# Sequence changes in a nanobody against a halobacterial HTH protein

The target is an HTH domain-containing protein from Halobacteria.

Target sequence: MGEDCDVETVGSVLEDAVARSILVHARTESLSASALAERCDVSTVTIYRRLETLREHDLVVASTVPERDGNHYKAYRTNVRRLTVSLTEEGFELEIERKDTPADRFTTLIEEM

Starting nanobody, numbered sequentially along the chain: QVQLVETGGGLVQPGGSLRLSCTASGFTYDDHDDNWVRQAPGKGLEWLSGITRSGNLKSYADSVKGRFTISRDNAKNTLYLQMNSLQPDDTAVYFCARELVYLIDGRPTYEPYWGQGTQVTVSS

Backbone model:
Amino acid sequence: MGEDCDVETVGSVLEDAVARSILVHARTESLSASALAERCDVSTVTIYRRLETLREHDLVVASTVPERDGNHYKAYRTNVRRLTVSLTEEGFELEIERKDTPADRFTTLIEEM
Amino acid sequence: QVQLVETGGGLVQPGGSLRLSCTASGFTYDDHDDNWVRQAPGKGLEWLSGITRSGNLKSYADSVKGRFTISRDNAKNTLYLQMNSLQPDDTAVYFCARELVYLIDGRPTYEPYWGQGTQVTVSS
């Protein structure tokens, strides 16, 4: 599997208290940016900046939430179950166990067709 | 309204290469995962590869690992499949598919959209 979220990126995420707080609060439910801002006690601008990095590396995923008036917004959920950093003969290696992958969902869809 | 259109199929000799493209239009929501799937003559659908919205998390079926490479260009709204070392058993109709994710009543709902397919024939 072609992963390109490197150790330096994960290290910077884990060092960042706001990024960690987002990952924790969105662990079991999907939350809007404003809800995350309230939970993490920071501005929505700060939340969006951290979400940009987290989404770029697929550590957080977004869903569209439709509303009755035809409007919609995004809700965010943590897509990491486990992070493992190992020191091997090739150096530091990162393994990310994600909650969902495209392969898992689409294979199930095809098998049911 | 929404549309996925595959191009790049055709006839190629064994050992050859093709690059498939899938251009999306009419989608207003941009949180999606994209996939390539094929159907060989007389067979069912076989998932080949998937890629996330970011373009950074990719996966492949064992049957195509090392030979096929998925990528996307979000600015052009286009998904690609580079196919190398093609063999006759790669002959199939190739489809791109896009999966949108909605949150309905707190639950993720996945809505797939399919292209019309493009024929790839590997034959001497």
């Amino acid at each position: 599997m072609g992963e390109d979220c490197d150790v330096e990126t994960v290290g910077s995420v884990l060092e960042d208290a706001v990024a960690r707080s987002i990952l924790v609060h969105a662990r079991t439910e999907s939350l809007s940016a404003s809800a995350l801002a309230e939970r993490c006690d920071v501005s929505t601008v700060t939340i969006y900046r951290r979400l940009e990095t987290l989404r770029e590396h697929d550590l957080v995923v977004a869903s569209t939430v439709p509303e009755r008036d035809g409007n919609h917004y995004k809700a965010y959920r943590t897509n990491v179950r486990r992070l493992t950093v190992s020191l091997t003969e090739e150096g530091f290696e990162l393994e990310i166990e994600r909650k969902d992958t495209p392969a898992d969902r689409f294979t199930t869809l095809i098998e049911e067709m | 309204q929404v549309q996925l259109v595959e191009t790049g199929g055709g006839l190629v000799q064994p050992g050859g290469s093709l690059r498939l493209s899938c251009t999306a239009s009419g989608f207003t929501y941009d949180d999606h995962d994209d996939n390539w799937v094929r159907q060989a003559p007389g067979k069912g659908l076989e998932w080949l590869s998937g890629i996330t919205r970011s373009g950074n998390l990719k996966s492949y079926a064992d049957s195509v690992k090392g030979r096929f490479t998925i990528s996307r260009d979000n600015a052009k709204n286009t998904l690609y499949l580079q196919m190398n070392s093609l063999q006759p058993d790669d002959t199939a109709v190739y489809f791109c598919a896009r999966e949108l994710v909605y949150l309905i009543d707190g639950r993720p709902t996945y809505e797939p959209y399919w292209g019309q397919g493009t024929q790839v024939t590997v034959s001497s």

Every structure and binding outcome here is computed rather than measured.

## Step 1: aspartate 31 to threonine

What does removing this charge from the binder's CDR1 loop do?

Result: The change is predicted to strengthen binding greatly. Asp31 forms salt bridges with target Arg55 and Lys74, whereas Thr31 makes no steady contact. Binder Asp30 now pairs with Arg55, which may compensate but hardly explains so large a gain. This variant becomes the parent sequence, the best so far and the basis for further changes.

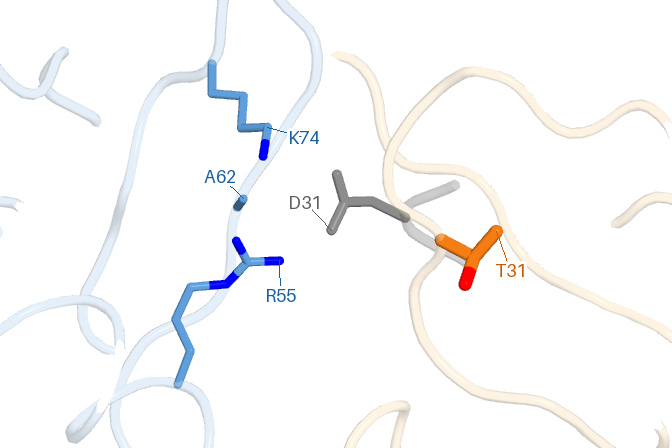
Aspartate 31 to threonine, with the old side chain gray, the new one orange, and target Arg55, Ala62 and Lys74 blue. The close-ups each come from a single predicted structure, whose polar contacts are dashed; the description keeps to bonds found in a majority of the models.

## Step 2: threonine 52 to aspartate, asparagine 56 to arginine, glutamate 99 to tryptophan

Do new CDR2 charges and a CDR3 aromatic help?

Result: Together they are predicted to weaken binding greatly and are dropped. Hydrogen bonds to target Asp58 and the Glu56 backbone disappear, and Asp58 may repel the new aspartate. Binder position 99 trades a salt bridge with target Arg105 for packing against Phe106 and Leu109. No single change can be blamed.

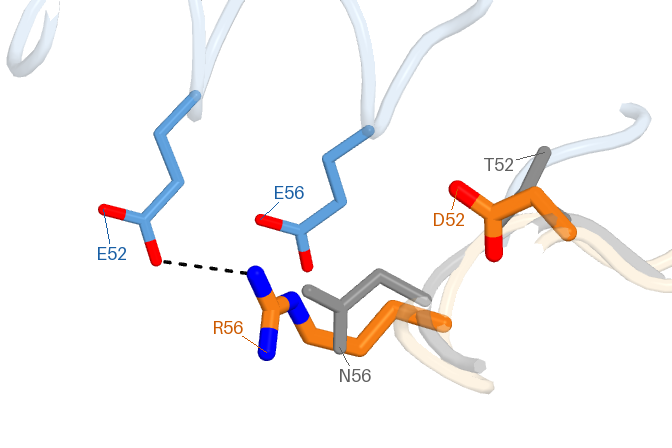
Asparagine 56 to arginine and threonine 52 to aspartate near target Glu52 and Glu56, with the old binder laid onto the new pose.

## Step 3: leucine 57 to asparagine, proline 108 to aspartate

Can these CDR2 and CDR3 positions turn polar?

Result: Predicted binding weakens sharply, so the parent sequence stays. Leu57 rests against target Asp58, Ile96 and Arg98, and Pro108 against target Arg77. The variant cannot be placed reliably, so lost nonpolar packing is only a possible cause.

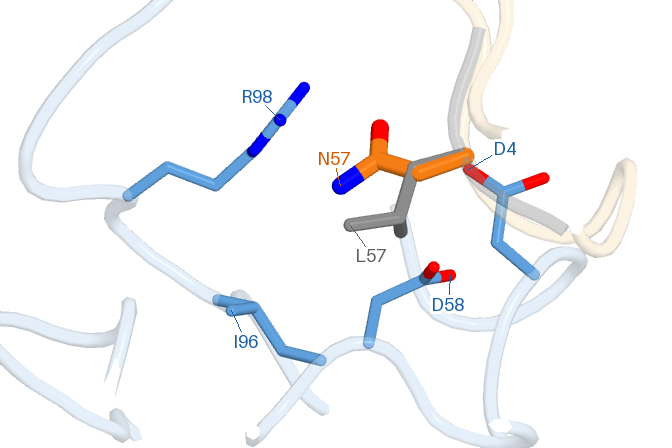
Leucine 57 to asparagine, laid onto the parent's pose beside target Asp58, Ile96 and Arg98.

## Step 4: histidine 32 to tyrosine, asparagine 56 to serine, tyrosine 102 to isoleucine

What follows from a change in each CDR?

Result: Predicted binding is about the same, and the changes are not kept. Position 32 loses contact with target Val61 and Arg98. Ser56 adds a backbone hydrogen bond with target Asp4, and Ile102 reaches target Pro66, so gains may offset losses.

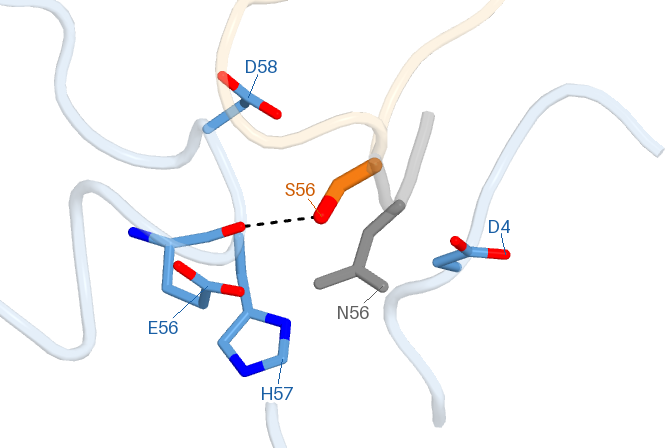
Asparagine 56 to serine among target Asp4, Glu56, His57 and Asp58.

## Step 5: tyrosine 110 to glutamine

Can an amide replace this CDR3 ring?

Result: Glutamine is predicted to weaken binding and is dropped. It still touches target Arg105 but lacks tyrosine's hydrogen bonds to target Arg77 and Asp100. The rigid ring probably supplies both reach and packing surface.

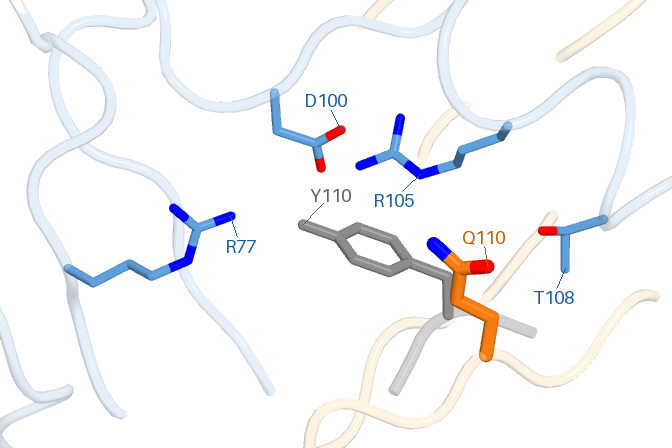
Tyrosine 110 to glutamine near target Arg77, Asp100 and Arg105.

## Step 6: arginine 53 to serine

How does a small, neutral residue fare here in CDR2?

Result: Binding is predicted to weaken, so Arg53 stays. It lies near target Arg55, a like charge, while serine makes no lasting contact. Relieving repulsion ought to help, so the contacts do not explain this outcome.

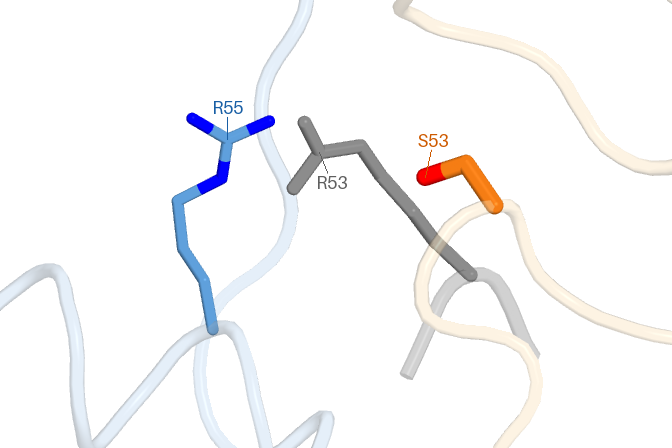
Arginine 53 to serine beside target Arg55.

## Step 7: histidine 32 to aspartate, threonine 52 to arginine

What about an acid in CDR1 and a base in CDR2?

Result: The pair is predicted to weaken binding greatly and is discarded. Arg52 gains a salt bridge with target Asp100, but approaches the target's positive Arg105 and loses threonine's hydrogen bond to Asp58. Position 32 lets go of target Val61 and Arg98. These costs plausibly outweigh the new bridge.

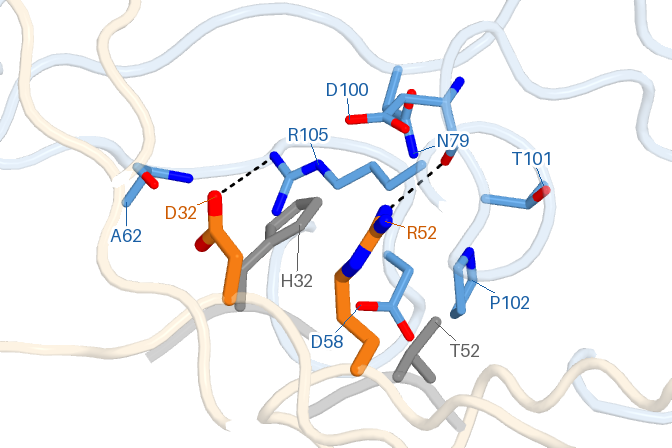
Threonine 52 to arginine and histidine 32 to aspartate, with target Asp58, Asp100 and Arg105.

## Step 8: leucine 103 to valine

Does shortening this CDR3 side chain matter?

Result: Valine is predicted to weaken binding greatly, and leucine stays. Backbone bonding to target Thr64 and packing on Val65 survive, but contact with Ser30 goes, and binder Ile104 leaves target Pro66. These modest losses do not account for the size of the effect.

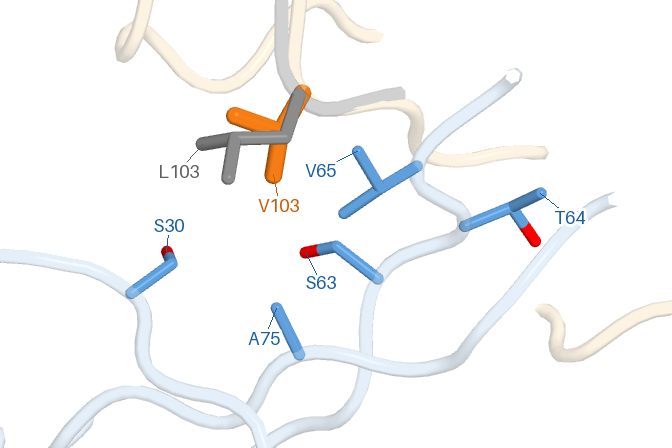
Leucine 103 to valine near target Ser30, Thr64 and Val65.

## Step 9: leucine 57 to phenylalanine

Does this CDR2 position suit an aromatic ring?

Result: Predicted binding weakens, so the parent sequence stands. Either residue lies against target Asp58, Ile96 and Arg98, but with the ring, binder Ser54 loses its packing on target Glu56. The extra bulk may shift the loop.

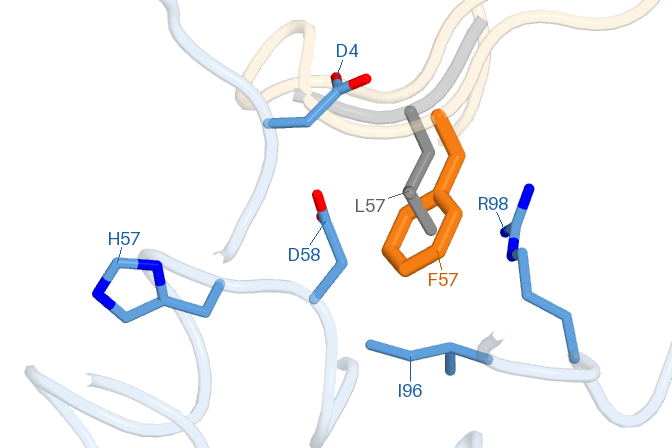
Leucine 57 to phenylalanine beside target Asp58, Ile96 and Arg98.

## Step 10: valine 101 to isoleucine, tyrosine 102 to leucine

What do these aliphatic replacements in CDR3 do?

Result: They are predicted to strengthen binding, and both enter the parent sequence. Ile101 keeps the contact with target Ser63 and the backbone hydrogen bond with Thr64, and also reaches Val61. Leu102 rests on target Thr64 as tyrosine does. Fuller coverage of this strand may help, though neither change is tested alone.

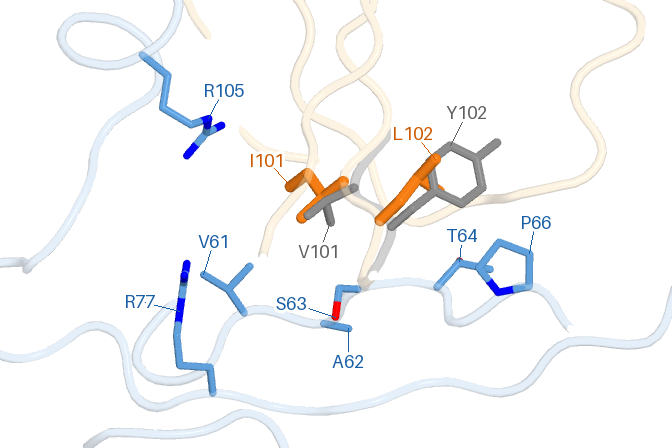
Valine 101 to isoleucine and tyrosine 102 to leucine along target Val61, Ser63 and Thr64.

## Step 11: threonine 31 to aspartate

What if the CDR1 acid returns now?

Result: Predicted binding holds about level, and Thr31 stays. In this parent, threonine touches target Ala62, Ser63 and Lys74 and hydrogen-bonds to Thr64. Aspartate does likewise and adds salt bridges with target Arg55 and Lys74, without evident benefit. The preference in step 1 seems to depend on the surrounding sequence.

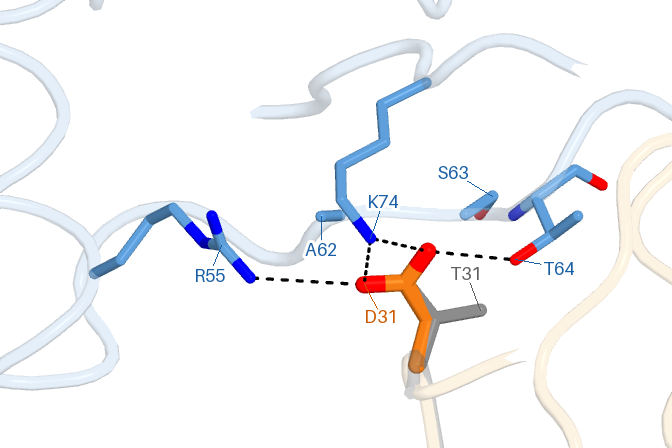
Threonine 31 to aspartate near target Arg55, Thr64 and Lys74.

## Step 12: isoleucine 101 to histidine

How does a polar ring fare at this CDR3 position?

Result: Binding is predicted to change little, and Ile101 remains. Histidine keeps the backbone bond to target Thr64 and exchanges packing on Val61 for a hydrogen bond to Arg105, perhaps an even trade.

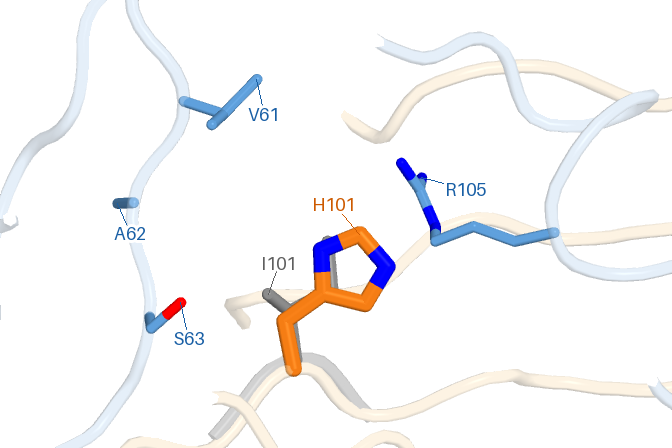
Isoleucine 101 to histidine with target Val61, Ser63 and Arg105.

## Step 13: leucine 103 to glutamine

Can this CDR3 position take an amide?

Result: Predicted binding is essentially unchanged, and leucine is retained. Glutamine preserves contacts with target Thr64 and Val65 and hydrogen-bonds to Ser30, which may replace leucine's packing there.

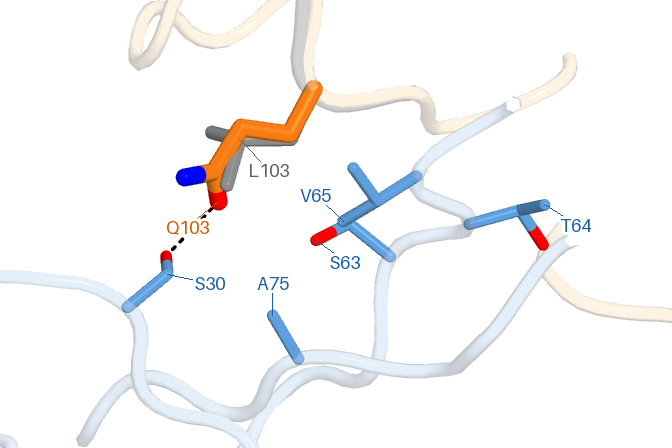
Leucine 103 to glutamine beside target Ser30, Thr64 and Val65.

## Step 14: asparagine 35 to methionine, asparagine 56 to histidine, alanine 97 to phenylalanine

Does more bulk across the CDRs help?

Result: The set leaves predicted binding about the same and is not adopted. Met35 and Phe97 stay on target Phe106 and reach Pro102 and Leu109, respectively, while His56 keeps a hydrogen bond to the target's Glu56 backbone. Binder Leu45 and Glu99 lose some packing, possibly cancelling the gains.

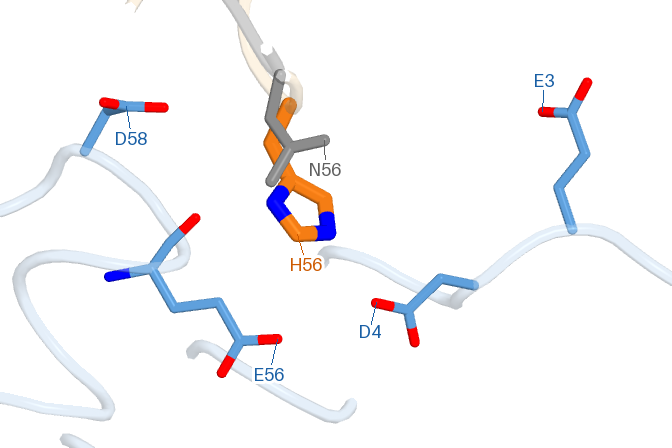
Asparagine 56 to histidine near target Asp4, Glu56 and Asp58.

## Step 15: asparagine 35 to histidine, leucine 102 to glutamine, leucine 103 to lysine

What happens with a CDR1 histidine and a more polar CDR3?

Result: This combination is predicted to weaken binding greatly and is dropped. In the parent, Asn35 touches target Phe106, and the leucines cover target Thr64, Val65 and Ser30. The variant has no dependable binding arrangement, so its contacts cannot reveal the cause.

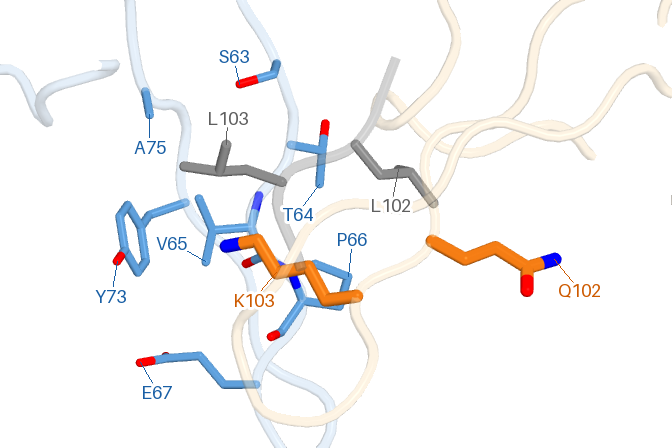
Leucine 103 to lysine and leucine 102 to glutamine, laid onto the parent's pose along target Thr64, Val65 and Pro66.

## Step 16: threonine 31 to isoleucine, asparagine 35 to aspartate, alanine 97 to isoleucine

How do these CDR1 and CDR3 changes combine?

Result: Binding is predicted to weaken, and none is kept. Ile31 lacks a hydroxyl, and hydrogen bonding to target Thr64 is lost. Binder positions 35, 97, 99 and 114 all loosen or lose their packing on target Phe106, whose nonpolar ring may be a poor neighbor for the new acid.

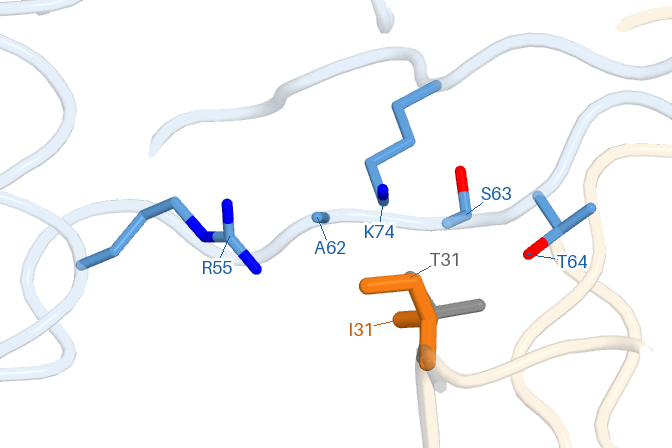
Threonine 31 to isoleucine with target Ala62, Ser63, Thr64 and Lys74.

## Step 17: tyrosine 29 to aspartate, glutamate 99 to leucine, proline 108 to glutamate

What does redistributing negative charge across CDR1 and CDR3 do?

Result: It is predicted to strengthen binding, and all three changes join the parent sequence. Leu99 gives up the salt bridge with target Arg105 but lies against Phe106 and Leu109, a nonpolar helix face that should suit leucine. Glu108 forms a salt bridge with target Arg77 despite nearby Asp100. Asp29 only grazes target Thr64 and His72, where tyrosine packs. The credit cannot be divided among them.

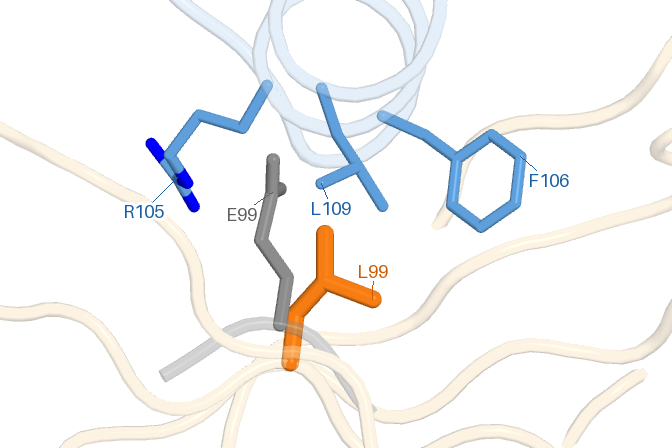
Glutamate 99 to leucine beside target Arg105, Phe106 and Leu109.

## Step 18: threonine 31 to aspartate, leucine 99 to glutamate, glutamate 108 to proline

What if these starting residues return together?

Result: Predicted binding weakens, so the parent sequence stands. Pro108 cannot form the salt bridge with target Arg77, and Glu99 puts a charge against target Phe106 and Leu109. Asp31 pairs with target Arg55 and Lys74 while binder Asp30 loses those partners, suggesting that the neighboring acids compete.

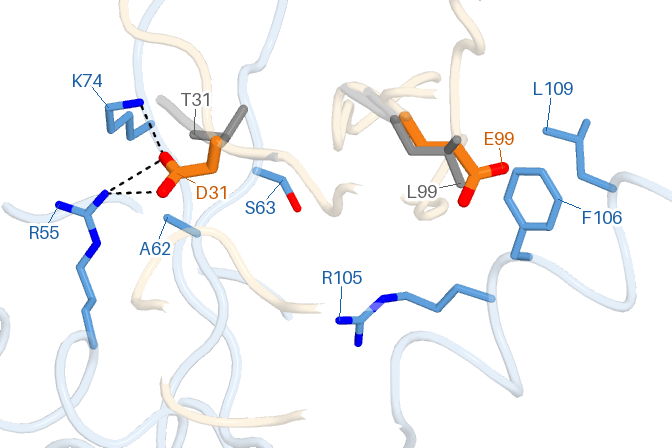
Threonine 31 to aspartate and leucine 99 to glutamate, with target Arg55, Lys74, Phe106 and Leu109.

## Step 19: arginine 53 to proline, leucine 103 to glycine

How do a rigid CDR2 residue and a flexible CDR3 residue fare?

Result: Predicted binding barely moves, and the pair is not kept. Pro53 removes the like charge near target Arg55. Gly103 loses packing on target Ser30 and Val65 but keeps the backbone bond to Thr64. The effects may cancel, or both may be small, so lost packing remains a doubtful explanation for step 8.

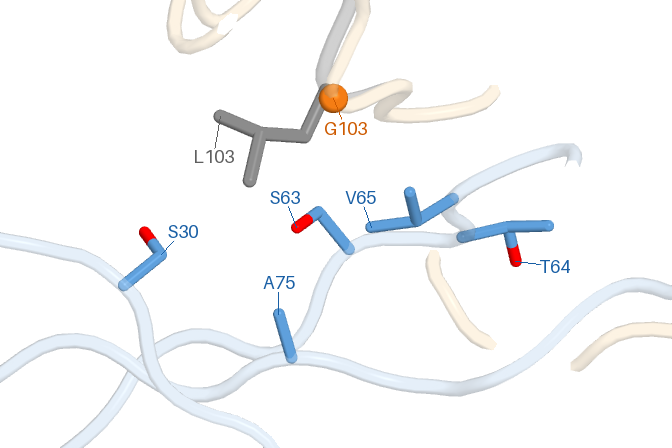
Leucine 103 to glycine near target Ser30, Thr64 and Val65.

## The best design and what the target favors

The best design comes from step 17: QVQLVETGGGLVQPGGSLRLSCTASGFTDDTHDDNWVRQAPGKGLEWLSGITRSGNLKSYADSVKGRFTISRDNAKNTLYLQMNSLQPDDTAVYFCARLLILLIDGRETYEPYWGQGTQVTVSS

It carries Asp29, Thr31, Leu99, Ile101, Leu102 and Glu108. Its interface is confidently modelled, and it is predicted to bind far more strongly than the start.

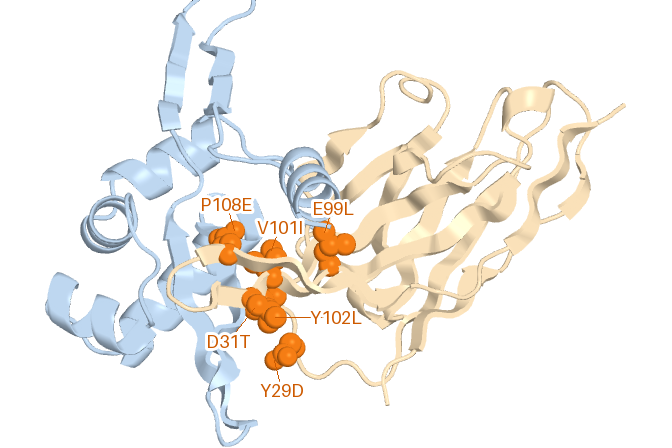
The final complex, with the target pale blue, the binder pale orange and side chains that differ from the start as orange spheres.

Along the target's strand around Thr64, the predictions favor backbone hydrogen bonds from binder positions 101 and 103, with Ile101, Leu102 and Leu103 supplying packing. Histidine at 101 or glutamine at 103 is tolerated. On the target's helix, they favor nonpolar cover for Phe106 and Leu109, provided by binder Val37, Trp47, Leu99, Tyr110 and Pro112.

Around these patches, the favored design sets binder acids against target bases: Asp30 with Arg55 and Lys74, Asp33 with Arg105, and Glu108 with Arg77. Neutral threonine suffices at binder position 31. The binder's small hydroxyl residues Thr52 and Ser54 hydrogen-bond to target Asp58, with binder Leu57 packed alongside.

The predictions disfavor serine at binder position 53, phenylalanine at 57, valine at 103 and glutamine at 110. Charges at 35 or 52 and asparagine at 57 also look unfavorable, though they appear only in combinations. An added contact or salt bridge does not by itself ensure stronger predicted binding.